Substitutions in a minibinder against the DOMON domain-containing protein CBG21755

The target is the DOMON domain-containing protein CBG21755 from Caenorhabditis briggsae.

Target sequence: ATCDFENEVASMSWMVKGDVLQINFEHKNLTENRWASIAFGNGPGMTNLESIIFSRDDNNVITTNTGFTPKKKKVVVDDVSYVTVRNVQLKGDLLRITVTRPLGPAGPRDFSLDQCVNWIVVPGGALSNGKFKKHHGQIYFVKDVCAAKCTAQRMMRVLSNRIH

Starting binder sequence: MSLAEMIAIVRVLRARGRVKYFPSSDGRYRPLDPESLATDPKAREYIRRRIRKLRSFLRRFGRR

The predicted pose of the binder on its target:
Amino acid sequence: ATCDFENEVASMSWMVKGDVLQINFEHKNLTENRWASIAFGNGPGMTNLESIIFSRDDNNVITTNTGFTPKKKKVVVDDVSYVTVRNVQLKGDLLRITVTRPLGPAGPRDFSLDQCVNWIVVPGGALSNGKFKKHHGQIYFVKDVCAAKCTAQRMMRVLSNRIH
Amino acid sequence: MSLAEMIAIVRVLRARGRVKYFPSSDGRYRPLDPESLATDPKAREYIRRRIRKLRSFLRRFGRR
């Protein structure tokens, strides 16, 4: 089961404990007045995706939102975010952030990650007057992520086997 | 602007679930909430800067 992702622009890992999904996200170059996101869903493309959006303003304040992309239009940001931020670190332009959400249905769309869907890393777009402008550059798909299989017990078993 | 006014603003932001973390005086990122406003001048400075920006924006567009 896929439980992490890494490339030169971002890394992330996820783990389920009980009915709570924890996502650890690292963005290696989140500069001022930019956003990045993790999106979830099978598309097509960037259509009909649930999102967790991280942004950095010009005062180095980090804001987390939830939302969705009904079509190839801008992200529609939820009035009330349904994720919990557990930890934030920003050193230079390197962001590390940990969030949790229910594994099952959550938020205004009852979106569940207790299913296998693509996860998409969107490495960046601009913030302009508080709005998330269209992203630029390549996005990265992690195909068919079954988050429910990424339990602490399973991950400890994998690590133990690797030592052998 | 008074501390009470800053706290009211932050409570509205938090009620909307817009989770904000700021670089605090001790170097750690901490949530922007009433406690941080009461205890950390950097939290108060952020809110003051945000309000100044909003007032400047409204003057430019509210005078048309």
């Amino acid at each position: 089961a896929t439980c992490d992702f890494e490339n030169e622009v971002a890394s992330m890992s996820w783990m389920v404990k009980g009915d709570v999904l924890q996502i650890n996200f690292e963005h290696k170059n989140l500069t001022e007045n930019r956003w990045a996101s993790i999106a979830f869903g099978n598309g097509p493309g960037m259509t009909n995706l649930e999102s967790i959006i991280f942004s950095r303003d010009d005062n180095n304040v980090i804001t987390t939102n939830t939302g969705f992309t009904p079509k190839k239009k801008k992200v529609v940001v939820d009035d009330v975010s349904y994720v919990t931020v557990r930890n934030v670190q920003l050193k230079g332009d390197l962001l590390r952030i940990t969030v949790t959400r229910p594994l099952g249905p959550a938020g205004p769309r009852d979106f569940s990650l207790d299913q296998c869907v693509n996860w998409i890393v969107v490495p960046g777009g601009a913030l302009s007057n508080g709005k998330f402008k269209k992203h630029h550059g390549q996005i990265y798909f992690v195909k068919d992520v079954c988050a429910a299989k990424c339990t602490a017990q399973r991950m400890m078993r994998v690590l133990s086997n690797r030592i052998h | 602007m008074s501390l009470a006014e800053m706290i009211a603003i932050v409570r509205v932001l938090r009620a909307r679930g817009r989770v904000k973390y700021f670089p605090s005086s001790d170097g750690r990122y901490r949530p922007l909430d009433p406690e941080s406003l009461a205890t950390d001048p950097k939290a108060r400075e952020y809110i003051r800067r945000r309000i100044r920006k909003l007032r400047s924006f409204l003057r430019r567009f509210g005078r048309r």

All structures and outcomes described here come from computational predictions, not from measurements.

1. Is changing binder Arg16 to Leu predicted to raise, lower or preserve binding to the target? It lowers predicted binding slightly, so the starting design remains the parent, the best design so far on which the next trial builds. Arg16, in the binder's first helix, forms a salt bridge with target Asp79. Leucine has no charge to offer that carboxylate, and although its backbone hydrogen bonds to the backbone of target Ser81, this apparently does not quite make up the loss.

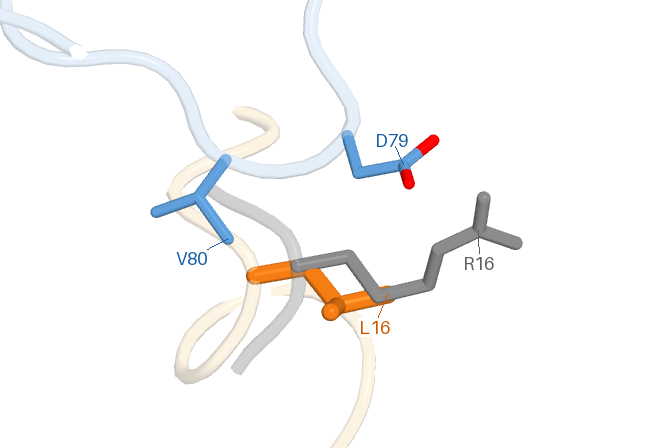
Binder Arg16 to Leu is shown with the old side chain in gray, the new one in orange, and target Asp79 and Val80 in blue. Here and below, any dashes link polar atoms that lie close in one sampled model; the description keeps to bonds found in a majority of the models.

2. Does pairing Gly17 to Ala with Arg18 to Leu improve predicted binding, or is it a liability? It is predicted to be a severe liability, and the parent stays. In the parent, these binder loop residues only graze the target, Gly17 at target Thr64 and Ser81, and Arg18 at target Thr64, Asn65, Val77 and Asp78. The variant cannot be placed on the target with confidence. Lost loop flexibility or lost positive charge near an aspartate could be responsible, but this trial cannot separate the two.

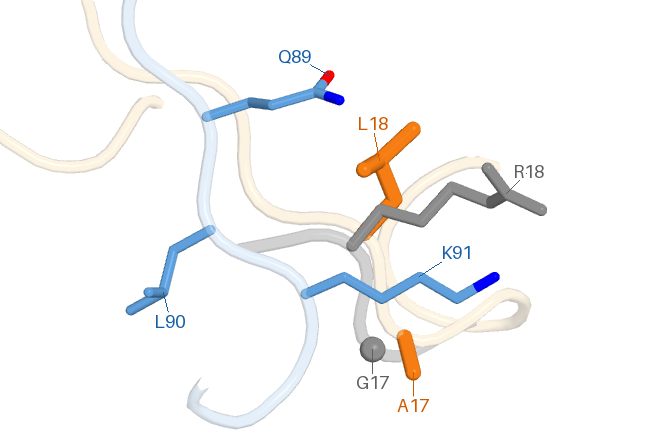
Gly17 to Ala and Arg18 to Leu are shown with the old binder laid onto the new pose, alongside target Gln89, Leu90 and Lys91.

3. Is Phe22 to Tyr expected to enhance or reduce affinity? It is expected to do neither, and it is not kept. Either ring at this position in the binder's first strand makes only glancing contact with target Val61, so the added hydroxyl seems to have little to do. Elsewhere, binder Gly17 gains a backbone hydrogen bond with target Asp79, while binder Tyr29 stops packing against target Asn60.

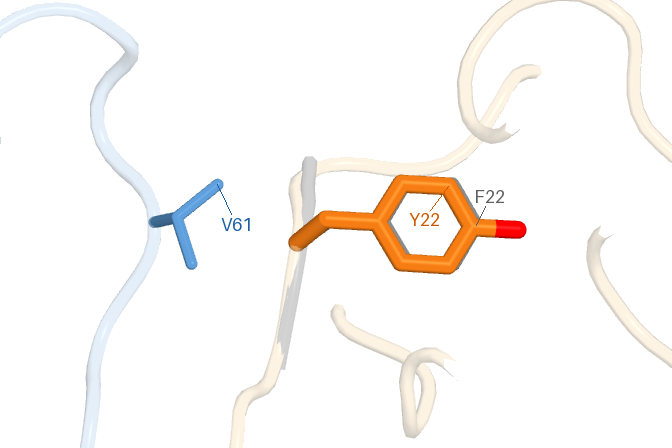
Phe22 to Tyr is shown beside target Val61.

4. Does Phe22 to Tyr together with Lys53 to Arg raise, lower or preserve modelled binding? The pair lowers it in the model and is dropped. In the binder's third helix, Arg53 keeps the salt bridge that lysine makes with target Asp58. Binder Tyr22 again just brushes target Val61, and binder Tyr29 again loses its packing against target Asn60. Since Phe22 to Tyr alone is neutral, the cost probably comes from the arginine or the combination, though the contacts do not show why.

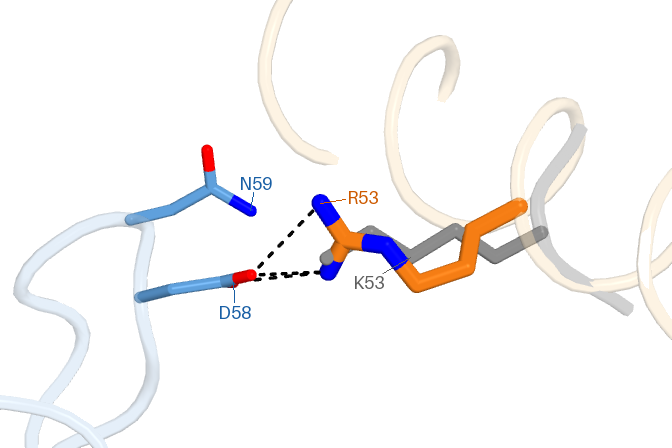
Lys53 to Arg is shown with target Asp58 and Asn59.

5. Do Arg50 to Asn and Phe61 to Tyr together improve predicted binding, or are they a liability? They improve predicted binding, and both pass into the new parent. Neither original residue, both in the binder's third helix, has a lasting contact with the target. Afterwards, binder Asn50 lightly touches target Asn59, and binder Tyr61 does the same at target Asp79. Meanwhile, binder Lys20 stops packing against target Thr63, and binder Lys53 loses its salt bridge to target Asp58. Such faint new contacts hardly explain the gain, and neither substitution can take the credit alone.

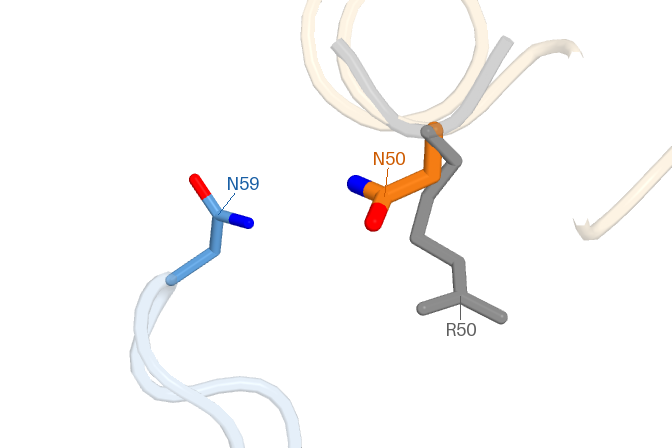
Arg50 to Asn is shown near target Asn59.

6. Is Tyr46 to Leu expected to be affinity-enhancing or affinity-reducing? It is expected to be neither, and the parent is unchanged. Tyr46, in the binder's third helix, hydrogen bonds to target Asp57 and rests against target Asn59 and Val61. Leucine gives up the hydrogen bond but keeps the packing, which suggests that nonpolar bulk matters more here than the hydroxyl. Binder Lys20 also loses its hydrogen bond to target Thr63.

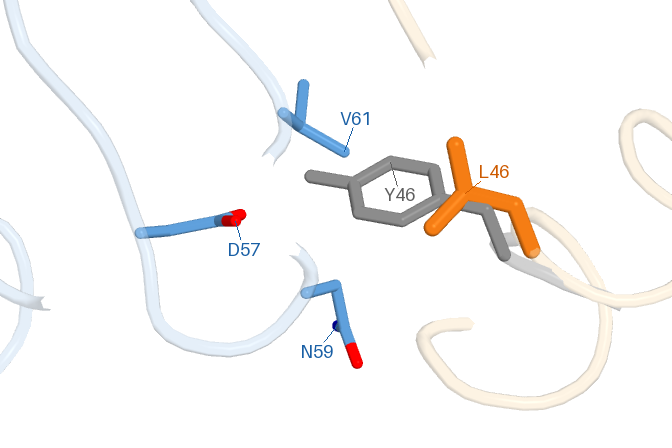
Tyr46 to Leu is shown with target Asp57, Asn59 and Val61.

7. Are Leu37 to Ile and Lys53 to Arg, made together, predicted to raise, lower or preserve binding? They are predicted to preserve it, and neither is carried forward. Position 37, in the binder's second helix, has no steady contact with the target as either residue. Binder Lys53 is also disengaged in this parent, and arginine only just reaches target Asp57. With no salt bridge left to disturb, position 53 may be more forgiving than in trial 4.

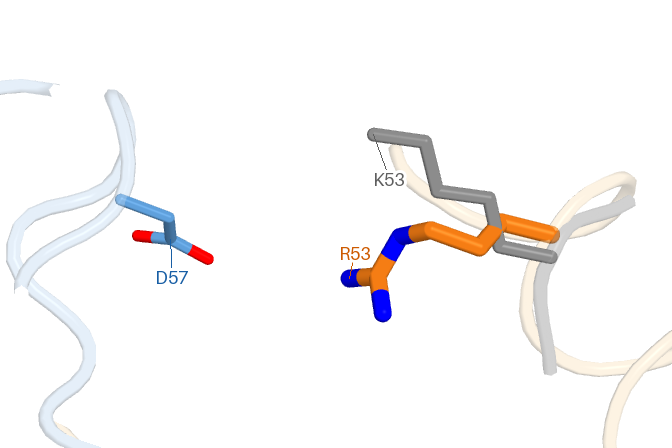
Lys53 to Arg is shown near target Asp57.

8. Does Gly17 to Gln improve computed binding, or is it a liability? Neither; it is computed to be neutral, and glycine stays. Where glycine skims target Thr64 and Ser81, glutamine lies against Ser81 and hydrogen bonds to its backbone and to target Thr84. Binder Arg16 gains a hydrogen bond to the backbone of target Asp79, but binder Arg18 loses those it makes in this parent to the backbone of target Asp78 and Asp79. The loop appears to trade one set of polar contacts for another of similar worth.

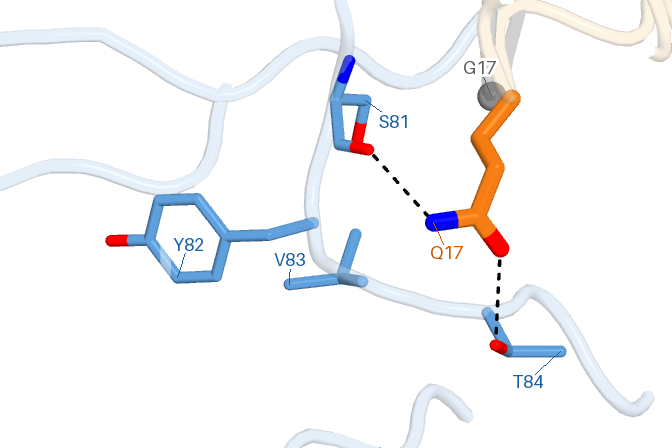
Gly17 to Gln is shown with target Ser81, Tyr82, Val83 and Thr84.

9. Is Lys20 to Asp expected to enhance affinity or reduce it? It is expected to reduce it greatly, and the parent keeps lysine. Both residues at this binder loop position pack against target Val61 and hydrogen bond to target Thr63, but the surroundings shift. Binder Arg18 leaves its hydrogen bonds with the backbone of target Asp78 and Asp79 and settles against Thr63, and binder Pro23 loses its packing with target Asn60. Binder Val19 gains a backbone hydrogen bond with target Thr64 and contact with target Val85. One plausible reading is that reversing the charge is costly at a site rich in aspartates, whatever new contacts form.

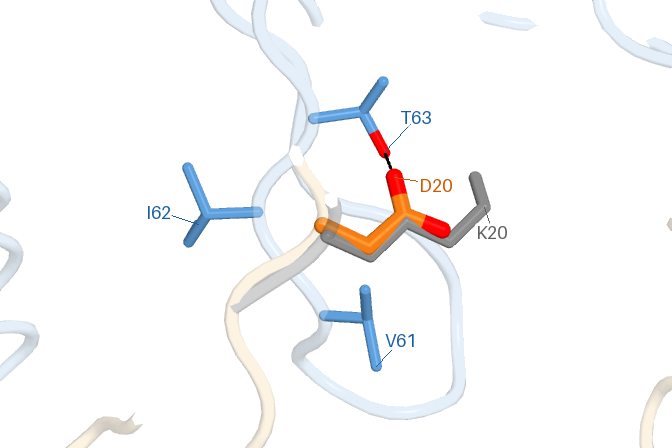
Lys20 to Asp is shown with target Val61, Ile62 and Thr63.

10. Does Arg16 to Trp raise, lower or preserve predicted binding? It lowers predicted binding sharply and is not kept. In the current parent, binder Arg16 leans on target Val80 and shares a backbone hydrogen bond with target Ser81. Tryptophan retains only the packing. Binder Arg18 swaps its hydrogen bond to the backbone of target Asp79 for packing against that residue, and binder Lys20 regains packing with target Thr63. The bulky indole may push this stretch of the binder out of good hydrogen bonding alignment, besides removing a positive charge.

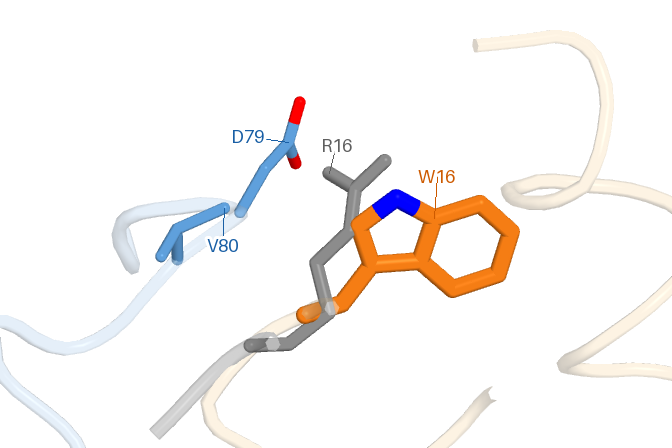
Arg16 to Trp is shown beside target Asp79 and Val80.

11. Does Arg16 to His improve modelled binding, or is it a liability? It is a liability in the model, so arginine stays. Histidine preserves both the packing against target Val80 and the backbone hydrogen bond with target Ser81, so the contacts leave the decline unexplained. Leucine, tryptophan and mostly uncharged histidine all fall short of arginine, which suggests that a flexible, positive side chain suits the region around target Asp78 and Asp79.

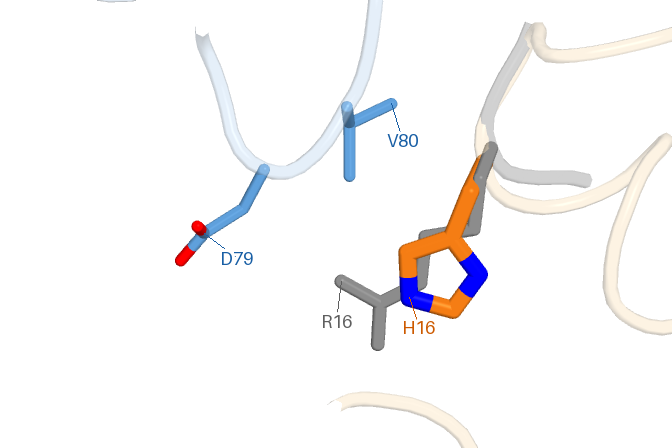
Arg16 to His is shown beside target Asp79 and Val80.

12. Is Tyr46 to Asp expected to be affinity-enhancing or affinity-reducing? It is expected to be strongly reducing, and the parent stands. Binder Tyr46 hydrogen bonds to target Asp57 and covers target Asn59 and Val61, whereas the aspartate variant has no reliable bound arrangement. Since leucine is tolerated here, losing the hydrogen bond is unlikely to be the main cause. More probably, aspartate is too short and polar to supply the packing, and its charge repels target Asp57.

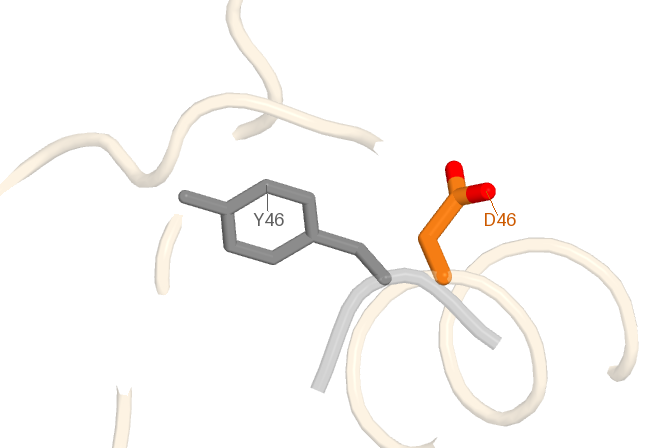
Tyr46 to Asp is shown with the old binder laid onto the new pose and no target residue close enough to draw.

13. Is Ile51 to Ala predicted to raise, lower or preserve binding? It is predicted to raise it slightly, and the variant becomes the parent. Neither isoleucine nor alanine at this position in the binder's third helix makes a persistent contact with the target. Alanine favors helices more than the branched isoleucine does, so a small effect through the binder's own structure is possible, but the contacts offer no explanation.

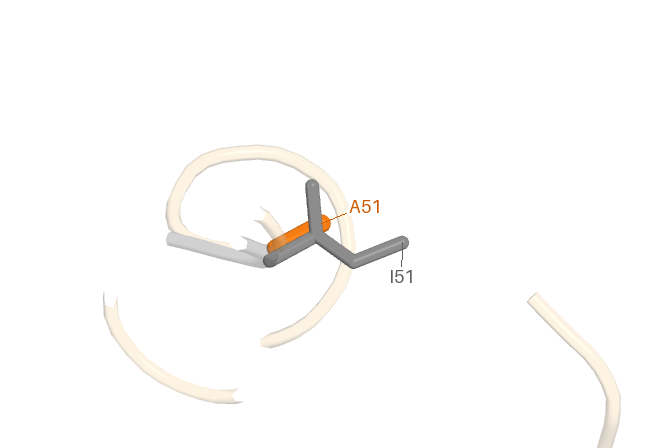
Ile51 to Ala is shown with no target residue close enough to draw.

14. Does Arg28 to Glu improve predicted binding, or is it a liability? It improves predicted binding and is carried into the new parent. Position 28, in the binder's second strand, holds no steady contact with the target before or after, so any benefit is presumably indirect. Glutamate might ease repulsion within this arginine-rich binder and steady the strand carrying Tyr29, which does meet the target. Compared with trials 9 and 12, this suggests that the effect of a negative charge depends on where it sits.

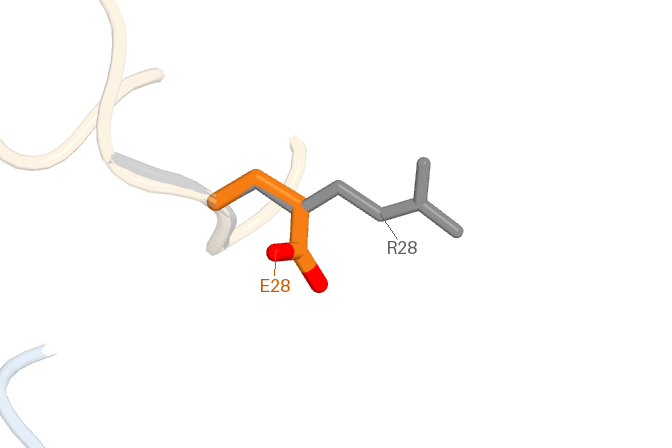
Arg28 to Glu is shown with no target residue near enough to appear.

15. Is Tyr21 to Ala expected to enhance or reduce affinity? A large reduction is expected, and tyrosine is retained. Tyr21, in the binder's first strand, pairs its backbone with that of target Ile62 and packs against target Val85 and Val88. Alanine keeps the backbone hydrogen bond and contact with Val88 but no longer reaches Val85. The likely cost is the lost cover over this hydrophobic patch, which a new hydrogen bond from binder Arg16 to the backbone of target Asp79 does not offset.

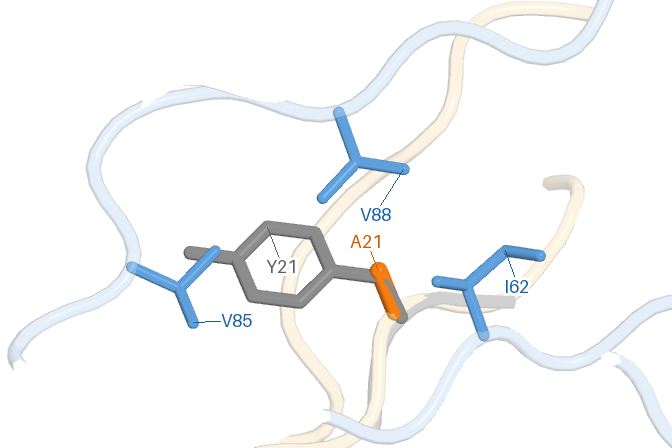
Tyr21 to Ala is shown with target Ile62, Val85 and Val88.

16. Does Arg18 to Leu combined with Gly62 to Leu raise, lower or preserve computed binding? It lowers computed binding slightly, and the parent stays. Binder Arg18 hydrogen bonds to the backbone of target Asp78 and Asp79, while leucine merely brushes target Thr64, Asn65, Asp79 and Ser81. Binder position 62, in the third helix, has no lasting target contact either way. New contacts from binder Arg16 to the backbone of target Asp79 and from binder Tyr29 to target Ile62 may soften the loss. Leu18 thus need not cause the collapse seen in trial 2, although both the parent and the accompanying substitution differ.

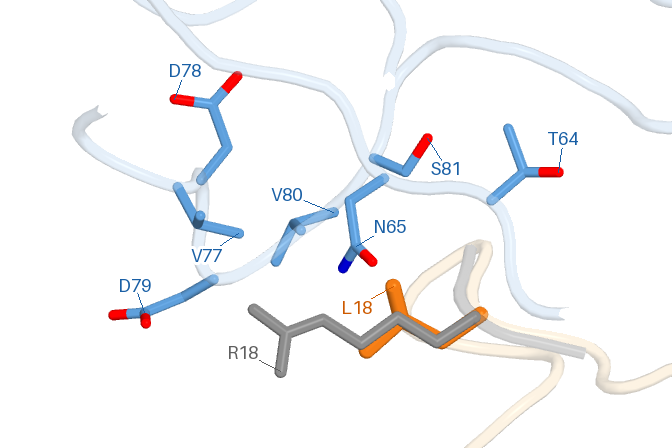
Arg18 to Leu is shown with target Thr64, Asn65 and the stretch from Val77 to Ser81.

The best design overall is the one made in trial 14, which carries Arg28 to Glu, Arg50 to Asn, Ile51 to Ala and Phe61 to Tyr. It is predicted to bind far better than the start, and its interface is modelled with confidence.

Final binder sequence: MSLAEMIAIVRVLRARGRVKYFPSSDGEYRPLDPESLATDPKAREYIRRNARKLRSFLRRYGRR

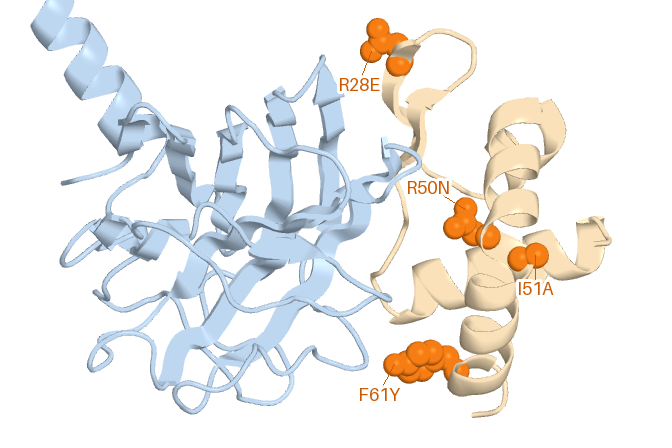
The whole final complex is shown with the target in pale blue, the binder in pale orange and the side chains that differ from the start as orange spheres.

What does this target want from a binder? The predictions favor a strand that pairs with the backbone of target Ile62 and carries a large side chain, here Tyr21, over target Val85 and Val88. They also favor nonpolar bulk at binder position 46, either tyrosine or leucine, against target Asn59 and Val61. Binder Pro23 and Tyr29 pack against target Asn60, and Tyr29 also hydrogen bonds to its backbone and reaches target Val88 and Leu90, though no trial varies either binder residue.

Long, positive side chains fare best at binder positions 16, 18 and 20, with the two arginines along the target loop from Asp78 to Ser81 and the lysine at target Val61 and Thr63. The predictions disfavor aspartate at binder positions 20 and 46, tryptophan or histidine at 16, alanine at 21, and Ala17 combined with Leu18. The favored substitutions all lie at positions with little or no target contact, so the predictions support keeping the main contact residues and adjusting the binder around them.